# Side-chain edits in an antibody Fv modelled against muconolactone Delta-isomerase

The target was muconolactone Delta-isomerase from *Acinetobacter baylyi*.

Target sequence: MLFQVRMDVHLPVSMPTDQANQIKSVEKAYSQELQRQGKWRHIWRITGQYSNISIFDVESNEELHTILQGLPLYPYMKIEVMALNRHPSSVRDDDS

Starting Fv, numbered sequentially along each chain: VH: EVQLVESGGGLVQPGRSLRLSCTASGFTVSKDAVSWVRQAPGKGLEWVAEIDRYRKKIHTEYAESVKGRFTISRDDSKSIVYLQMNSLRTEDTALYYCTRESRKQVPQLPFFIRAMDVWGKGTTVTVSS VL: DIQMTQSPSSVSASVGDRVTITCRASQSYVFFLNWYQQKPGKAPKLLIYAVDYLESGVPSRFSGSGSGTDFTLTISSLQPEDFASYFCQQGLVLPSTFGGGTKVEME

The predicted pose of the binder on its target:
Amino acid sequence: MLFQVRMDVHLPVSMPTDQANQIKSVEKAYSQELQRQGKWRHIWRITGQYSNISIFDVESNEELHTILQGLPLYPYMKIEVMALNRHPSSVRDDDS
Amino acid sequence: EVQLVESGGGLVQPGRSLRLSCTASGFTVSKDAVSWVRQAPGKGLEWVAEIDRYRKKIHTEYAESVKGRFTISRDDSKSIVYLQMNSLRTEDTALYYCTRESRKQVPQLPFFIRAMDVWGKGTTVTVSS
Amino acid sequence: DIQMTQSPSSVSASVGDRVTITCRASQSYVFFLNWYQQKPGKAPKLLIYAVDYLESGVPSRFSGSGSGTDFTLTISSLQPEDFASYFCQQGLVLPSTFGGGTKVEME
């Protein structure tokens, strides 16, 4: 099942820099492992914002929710989820 | 039945090159991540490089100490993983292991974890003038 | 990089002893903490993956525990075949890193 997910990250201004960098380091590794396993299919920077647009390929809404809740940055995110289907005009194999 | 066999080690002078091979049997190299781990005499284990595949793309990662000098690659038709080692230094002297990183199911995590569950016997690289 | 600090560096013990080895990560969220055993002249062998899951064929006297930054390998009753070096490893944050090792020796 494909989902588009927008994640907007708002870290507290008062968060110590080394704490923020530690959380970001683990967040990156968490995301990269899910990408290597094929569950996090795409991630793009939203230009000019600490935000991304991502495409997830998971088995269920519940799996997606578990993935999102496991993110170290989850408490600092505003998340928008959109379920996707393959479009009948699509010619690309990776649109499924 | 799953086996990894390393070859290509030897004695070389600093600044020279050497190519290690890792021949796999009993599993599909193109589906699992493969890593090189080295152990200097009397020392601990150091991860060197990995090669993985997802979404039909090859992904490689390197330890900072070898980045730019070592290149990991694979030949899926022969089930061989290579480590090309250029500009060798005396600190590269070690026993080099090839390992398979298999994906382990863990109920509390949203993804498989990877662990090095198959190891070769290693091949020795000595870099000395 | 995540540093893995392993202690003690060596321990002298007798058959039947309880042995505890610790591994400290420089950062939290270490999900891929694995433990390996290495006998002299042999390749490492996976014992425990994901903190506390035993690899197939590993005796139940081995156990792992921990969370956050602090992790422990315990051998409840040391056997003659358990005299070896032990390494922890994290693999989630690249580069993958090993602890410095702990040598368990006969007293």

All structures and binding outcomes described here were predicted by computation, and none was measured.

## Step 1. VH P110F

With VH P110F, in CDR-H3, affinity was estimated to be close to that of the starting design. The edit exchanged a proline, which constrains the backbone, for a large aromatic residue. Neither version could be placed reliably on the target, so there were no contacts to compare. The starting design remained the current lead.

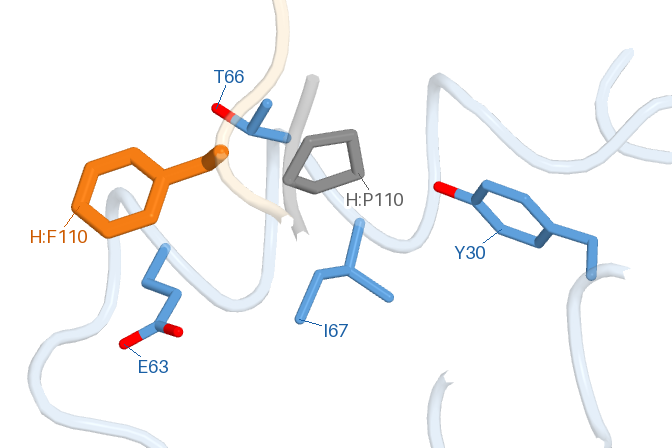
VH P110F, with the old side chain in gray, the new one in orange, and target Tyr30, Glu63, Thr66 and Ile67 in blue. In every panel, a dashed line is a polar contact in that particular model; the discussion ignores those that don't recur across predictions.

## Step 2. VH Q108E

For VH Q108E, the prediction was no difference in binding. Glutamate kept roughly the shape of glutamine while adding a negative charge to CDR-H3. The Fv still had no well-defined position on the target, and the edit was set aside.

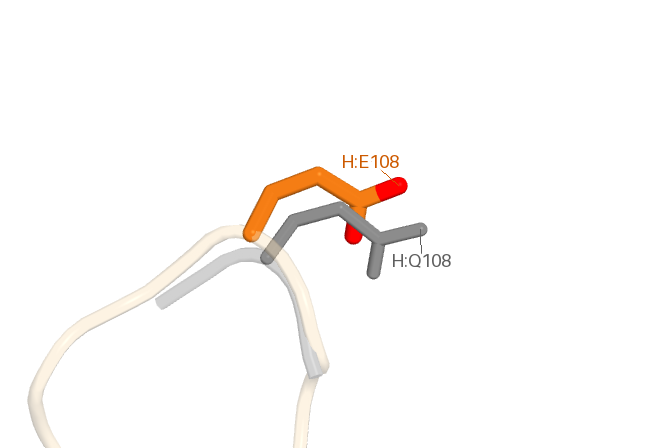
VH Q108E, with no target residue near enough to be drawn.

## Step 3. VH R103Y/F112K and VL V30L

In the variant combining VH R103Y/F112K with VL V30L, predicted recognition of the target was slightly better, and it became the current lead. A credible binding arrangement now emerged. In CDR-H3, VH Tyr103 lay against Gln37, on a target helix, and VH Lys112 formed a backbone hydrogen bond with the same residue. VL Leu30, in CDR-L1, made no persistent contact. Engaging target Gln37 may have helped to settle the loop, but the edits came together and none could be credited individually.

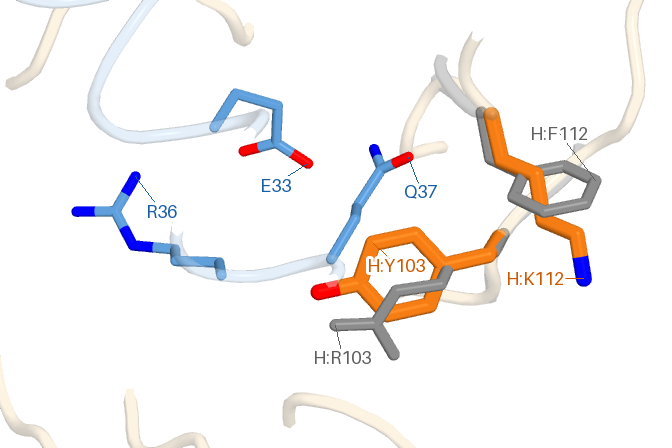
VH R103Y/F112K beside target Glu33, Arg36 and Gln37.

## Step 4. VH L109R

VH L109R was predicted to make the Fv bind no differently from the current lead. Neither leucine nor arginine at this CDR-H3 position touched the target consistently. Elsewhere, VH Arg114 came to rest against target Glu33, while VL Gln27 hydrogen-bonded to the backbone of target Gln22 and met target Val26. VL Phe31 and Val93 lost their respective contacts with target Tyr30 and Ala29. These shifts may have offset one another, and the edit was not kept.

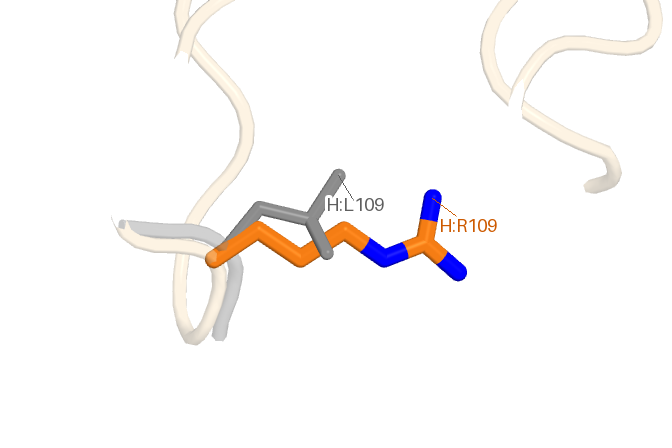
VH L109R, with no target residue within drawing distance.

## Step 5. VH F111I

Modelled affinity after VH F111I stood slightly above that of the current lead. In CDR-H3, VH Phe111 had packed against target Tyr30 and Leu34. Isoleucine preserved those contacts and also reached target Glu33, as did VH Arg114. A compact, branched hydrophobic side chain may have fitted this face of the helix more closely than a flat ring. The edit was carried forward.

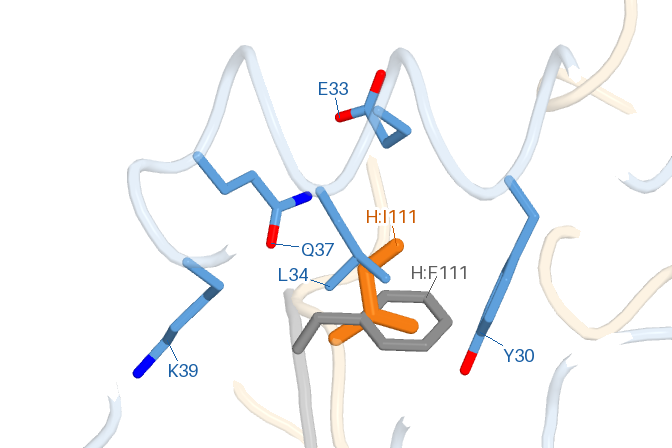
VH F111I with target Tyr30, Glu33, Leu34, Gln37 and Lys39.

## Step 6. VH I111T

The affinity of the VH I111T variant was estimated to be lower than that of the current lead. VH Ile111 had been seated against target Tyr30, Glu33 and Leu34, whereas with threonine the complex could no longer be modelled with confidence. Threonine branches as isoleucine does but is smaller and polar, which suggested that the site needed nonpolar bulk. Isoleucine was retained.

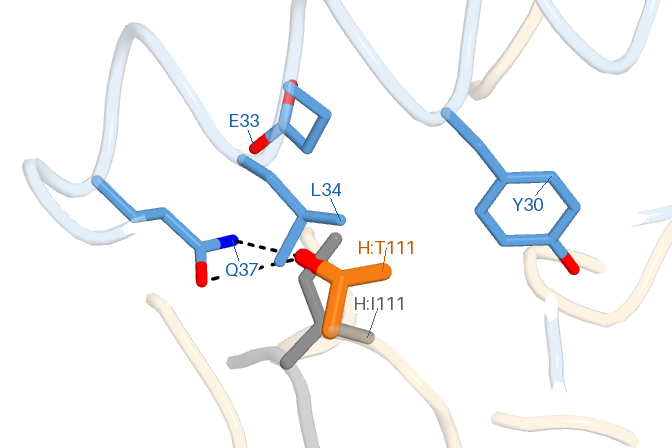
VH I111T with target Tyr30, Glu33, Leu34 and Gln37.

## Step 7. VH P110A

For VH P110A, the prediction was better binding, and the variant became the current lead. Proline and alanine both lay against the helical target residues Thr66 and Ile67, so the contacts did not explain the gain. Removing the proline ring may have let the loop relax while keeping a small side chain at the interface. Phenylalanine had brought no such benefit in step 1, although it was tested in a design with no settled binding arrangement.

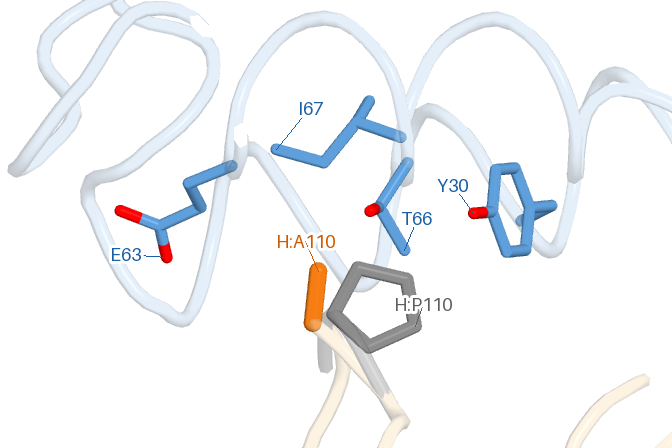
VH P110A near target Tyr30, Glu63, Thr66 and Ile67.

## Step 8. VH Y103Q/I111L and VL Y29A

With VH Y103Q/I111L and VL Y29A together, predicted recognition was far poorer, and the variant was discarded. In the current lead, VH Tyr103 hydrogen-bonded to target Glu33 and leaned on Gln37, VH Ile111 covered target Tyr30, Glu33 and Leu34, and VL Tyr29 of CDR-L1 met target Val26 and Pro72. After the edits, no reliable placement remained. Removing two aromatic rings and moving the branch point at VH position 111 plausibly disturbed several parts of the interface at once, but the share of each edit was unknown.

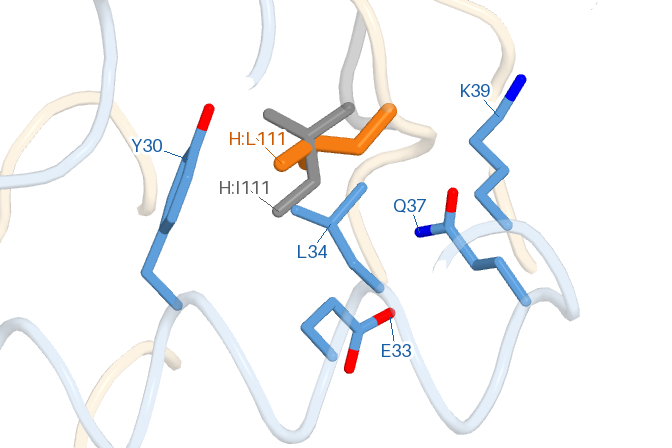
VH I111L among target Tyr30, Glu33, Leu34, Gln37 and Lys39.

## Step 9. VH R55D

VH R55D was predicted to make the Fv bind better, and it was adopted. VH Arg55, in CDR-H2, had only grazed target Gln35, Trp40 and Arg41, and aspartate made no lasting contact. No new interaction therefore accounted for the gain. One reading was electrostatic: replacing a positive charge with a negative one near target Arg41 could have relieved repulsion without requiring direct contact.

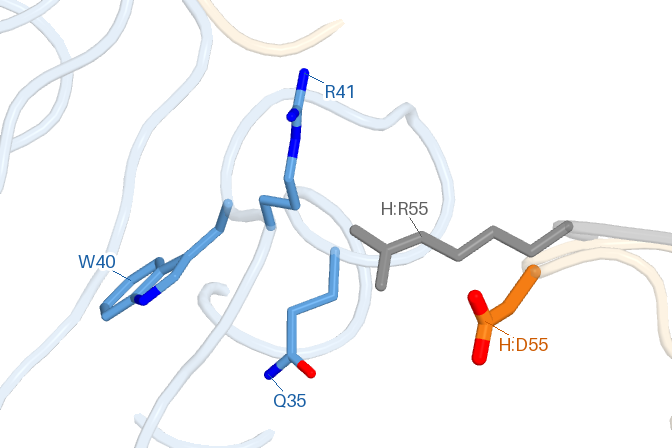
VH R55D alongside target Gln35, Trp40 and Arg41.

## Step 10. VH I111T

Computed affinity after VH I111T, now tested with VH Ala110 and Asp55 present, fell below that of the current lead. This time the complex could be interpreted. Threonine still touched target Tyr30 and formed a hydrogen bond to Gln37, but gave up the packing of isoleucine against Glu33 and Leu34. VH Lys112 no longer packed against target Gln37, and VH Arg114 lost its packing and salt bridge with target Glu33.

VL Tyr29 gained contacts with target Ile23, Val26 and Pro72, but apparently neither these nor the new hydrogen bond made up for the losses. As in step 6, the result pointed to a need for hydrophobic bulk, and isoleucine stayed.

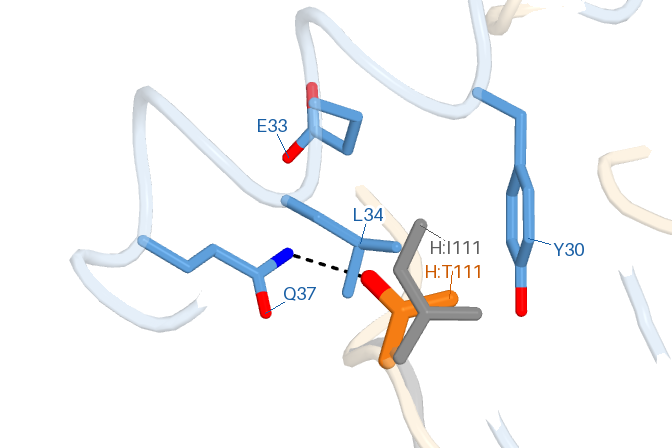
VH I111T shown against target Tyr30, Glu33, Leu34 and Gln37.

## Step 11. VL Y53K

The estimated affinity of the VL Y53K variant was close to that of the current lead. Neither side chain at this CDR-L2 position engaged the target steadily, which probably explained the tolerance. Elsewhere, VL Tyr29 gained contact with target Val26 and VL Phe32 with target Glu33, while VH Tyr103 lost its hydrogen bond to that glutamate. The edit was not kept.

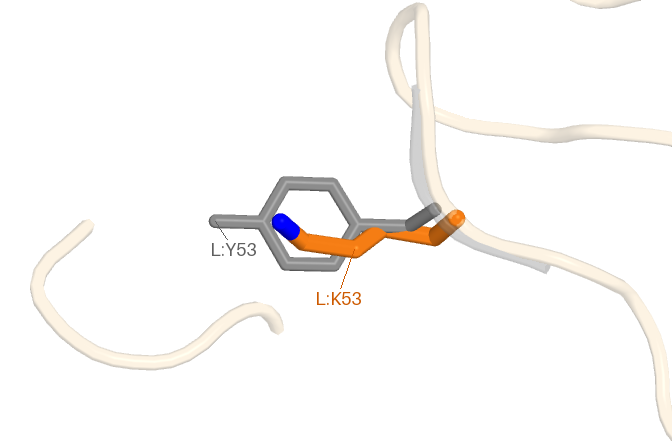
VL Y53K, with no target residue close enough to appear.

## Step 12. VH K112S

For VH K112S, the calculation indicated no appreciable change in binding. Serine lost the packing of lysine against target Gln37 but preserved the backbone hydrogen bond, suggesting that the main chain mattered more here than side-chain length or charge. VL Tyr29 again gained contact with target Val26, and VH Tyr103 again lost its hydrogen bond to target Glu33. The current lead kept its lysine.

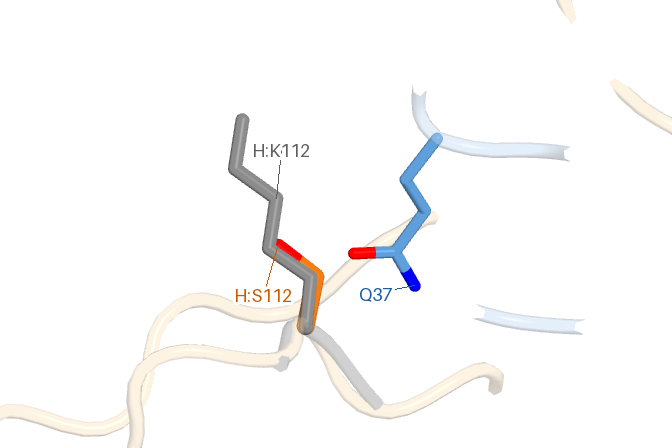
VH K112S next to target Gln37.

## Step 13. VH L109R

In the new VH L109R variant, predicted recognition was better, and it became the current lead. As in step 4, neither leucine nor arginine held a stable contact. VH Tyr103 gained packing against target Glu33 while VH Arg114 lost it, an exchange that did not clearly explain the improvement. The edit had been neutral before VH R55D/P110A/F111I were acquired, so its value seemed to depend on the surrounding sequence, perhaps through the conformation of CDR-H3.

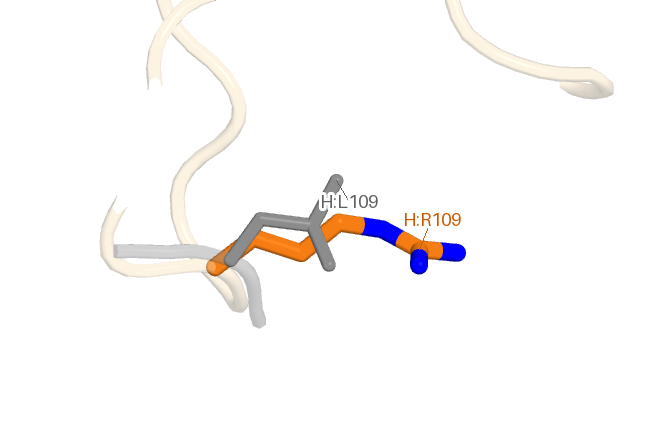
VH L109R, with no target residue near enough to be shown.

## Step 14. VL Q27N

VL Q27N was predicted to leave binding about the same. At this CDR-L1 position, asparagine, like glutamine, rested on target Gln22 and hydrogen-bonded to its backbone, and it added a hydrogen bond to target Ser25. New hydrogen bonding also linked VL Ser28 to target Gln22 and VL Tyr29 to target Gln19. However, VL Leu30 lost its packing against target Val26 and Tyr30. The polar gains may have merely balanced the hydrophobic loss, and the edit was not adopted.

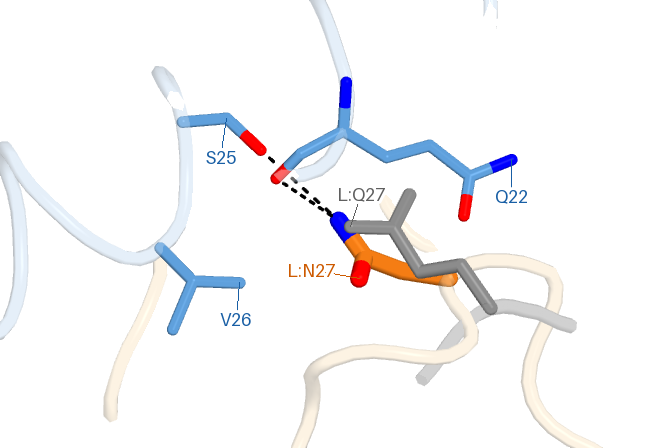
VL Q27N with target Gln22, Ser25 and Val26.

## The final design and the preferences of the target

The best design overall was the one reached in step 13: VH: EVQLVESGGGLVQPGRSLRLSCTASGFTVSKDAVSWVRQAPGKGLEWVAEIDRYDKKIHTEYAESVKGRFTISRDDSKSIVYLQMNSLRTEDTALYYCTRESYKQVPQRAIKIRAMDVWGKGTTVTVSS VL: DIQMTQSPSSVSASVGDRVTITCRASQSYLFFLNWYQQKPGKAPKLLIYAVDYLESGVPSRFSGSGSGTDFTLTISSLQPEDFASYFCQQGLVLPSTFGGGTKVEME

It carried VH R55D/R103Y/L109R/P110A/F111I/F112K and VL V30L. Its predicted binding was far better than that of the starting design, although the interface was modelled with only moderate confidence.

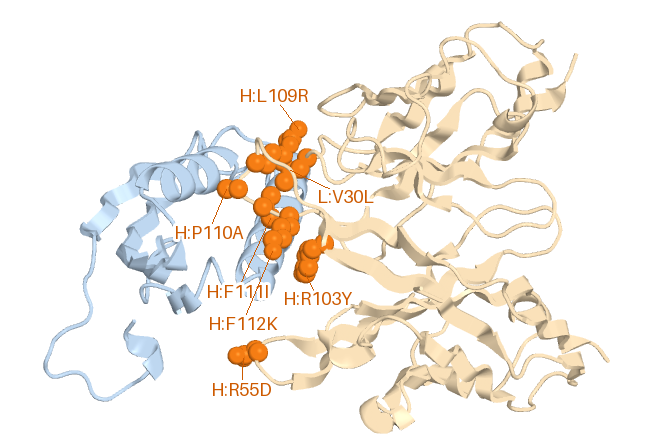
The whole final complex, with the target in pale blue, the binder in pale orange, and the side chains that differ from the start as orange spheres.

The predictions favored an interface centred on CDR-H3 and the helical target surface from Tyr30 to Gln37. VH position 111 called for a hydrophobic side chain against target Tyr30, Glu33 and Leu34, with isoleucine slightly ahead of phenylalanine. Beside it, the small VH Ala110 was preferred to proline, lying against target Thr66 and Ile67 and forming a backbone hydrogen bond with Lys39. VH Tyr103 offered both packing and hydrogen bonding around target Glu33 and Gln37, though it was never tested alone. At VH position 112, either lysine or serine supported the backbone hydrogen bond to target Gln37.

Around this core, nonpolar VL Leu30, Phe32, Leu92 and Val93 covered target Val26, Ala29 and Tyr30, and VH Tyr54 rested on target Arg36. Either amide side chain served at VL position 27, opposite target Gln22. Away from steady contact, the models preferred aspartate at VH position 55 and, in the later background only, arginine at VH position 109.

The predictions argued against a small polar residue at VH position 111, against arginine at VH position 55 near target Arg41, and against removing VH Tyr103 and VL Tyr29 while also reshaping VH Ile111. They gave no advantage to extra hydrogen bonds gained at the cost of hydrophobic packing.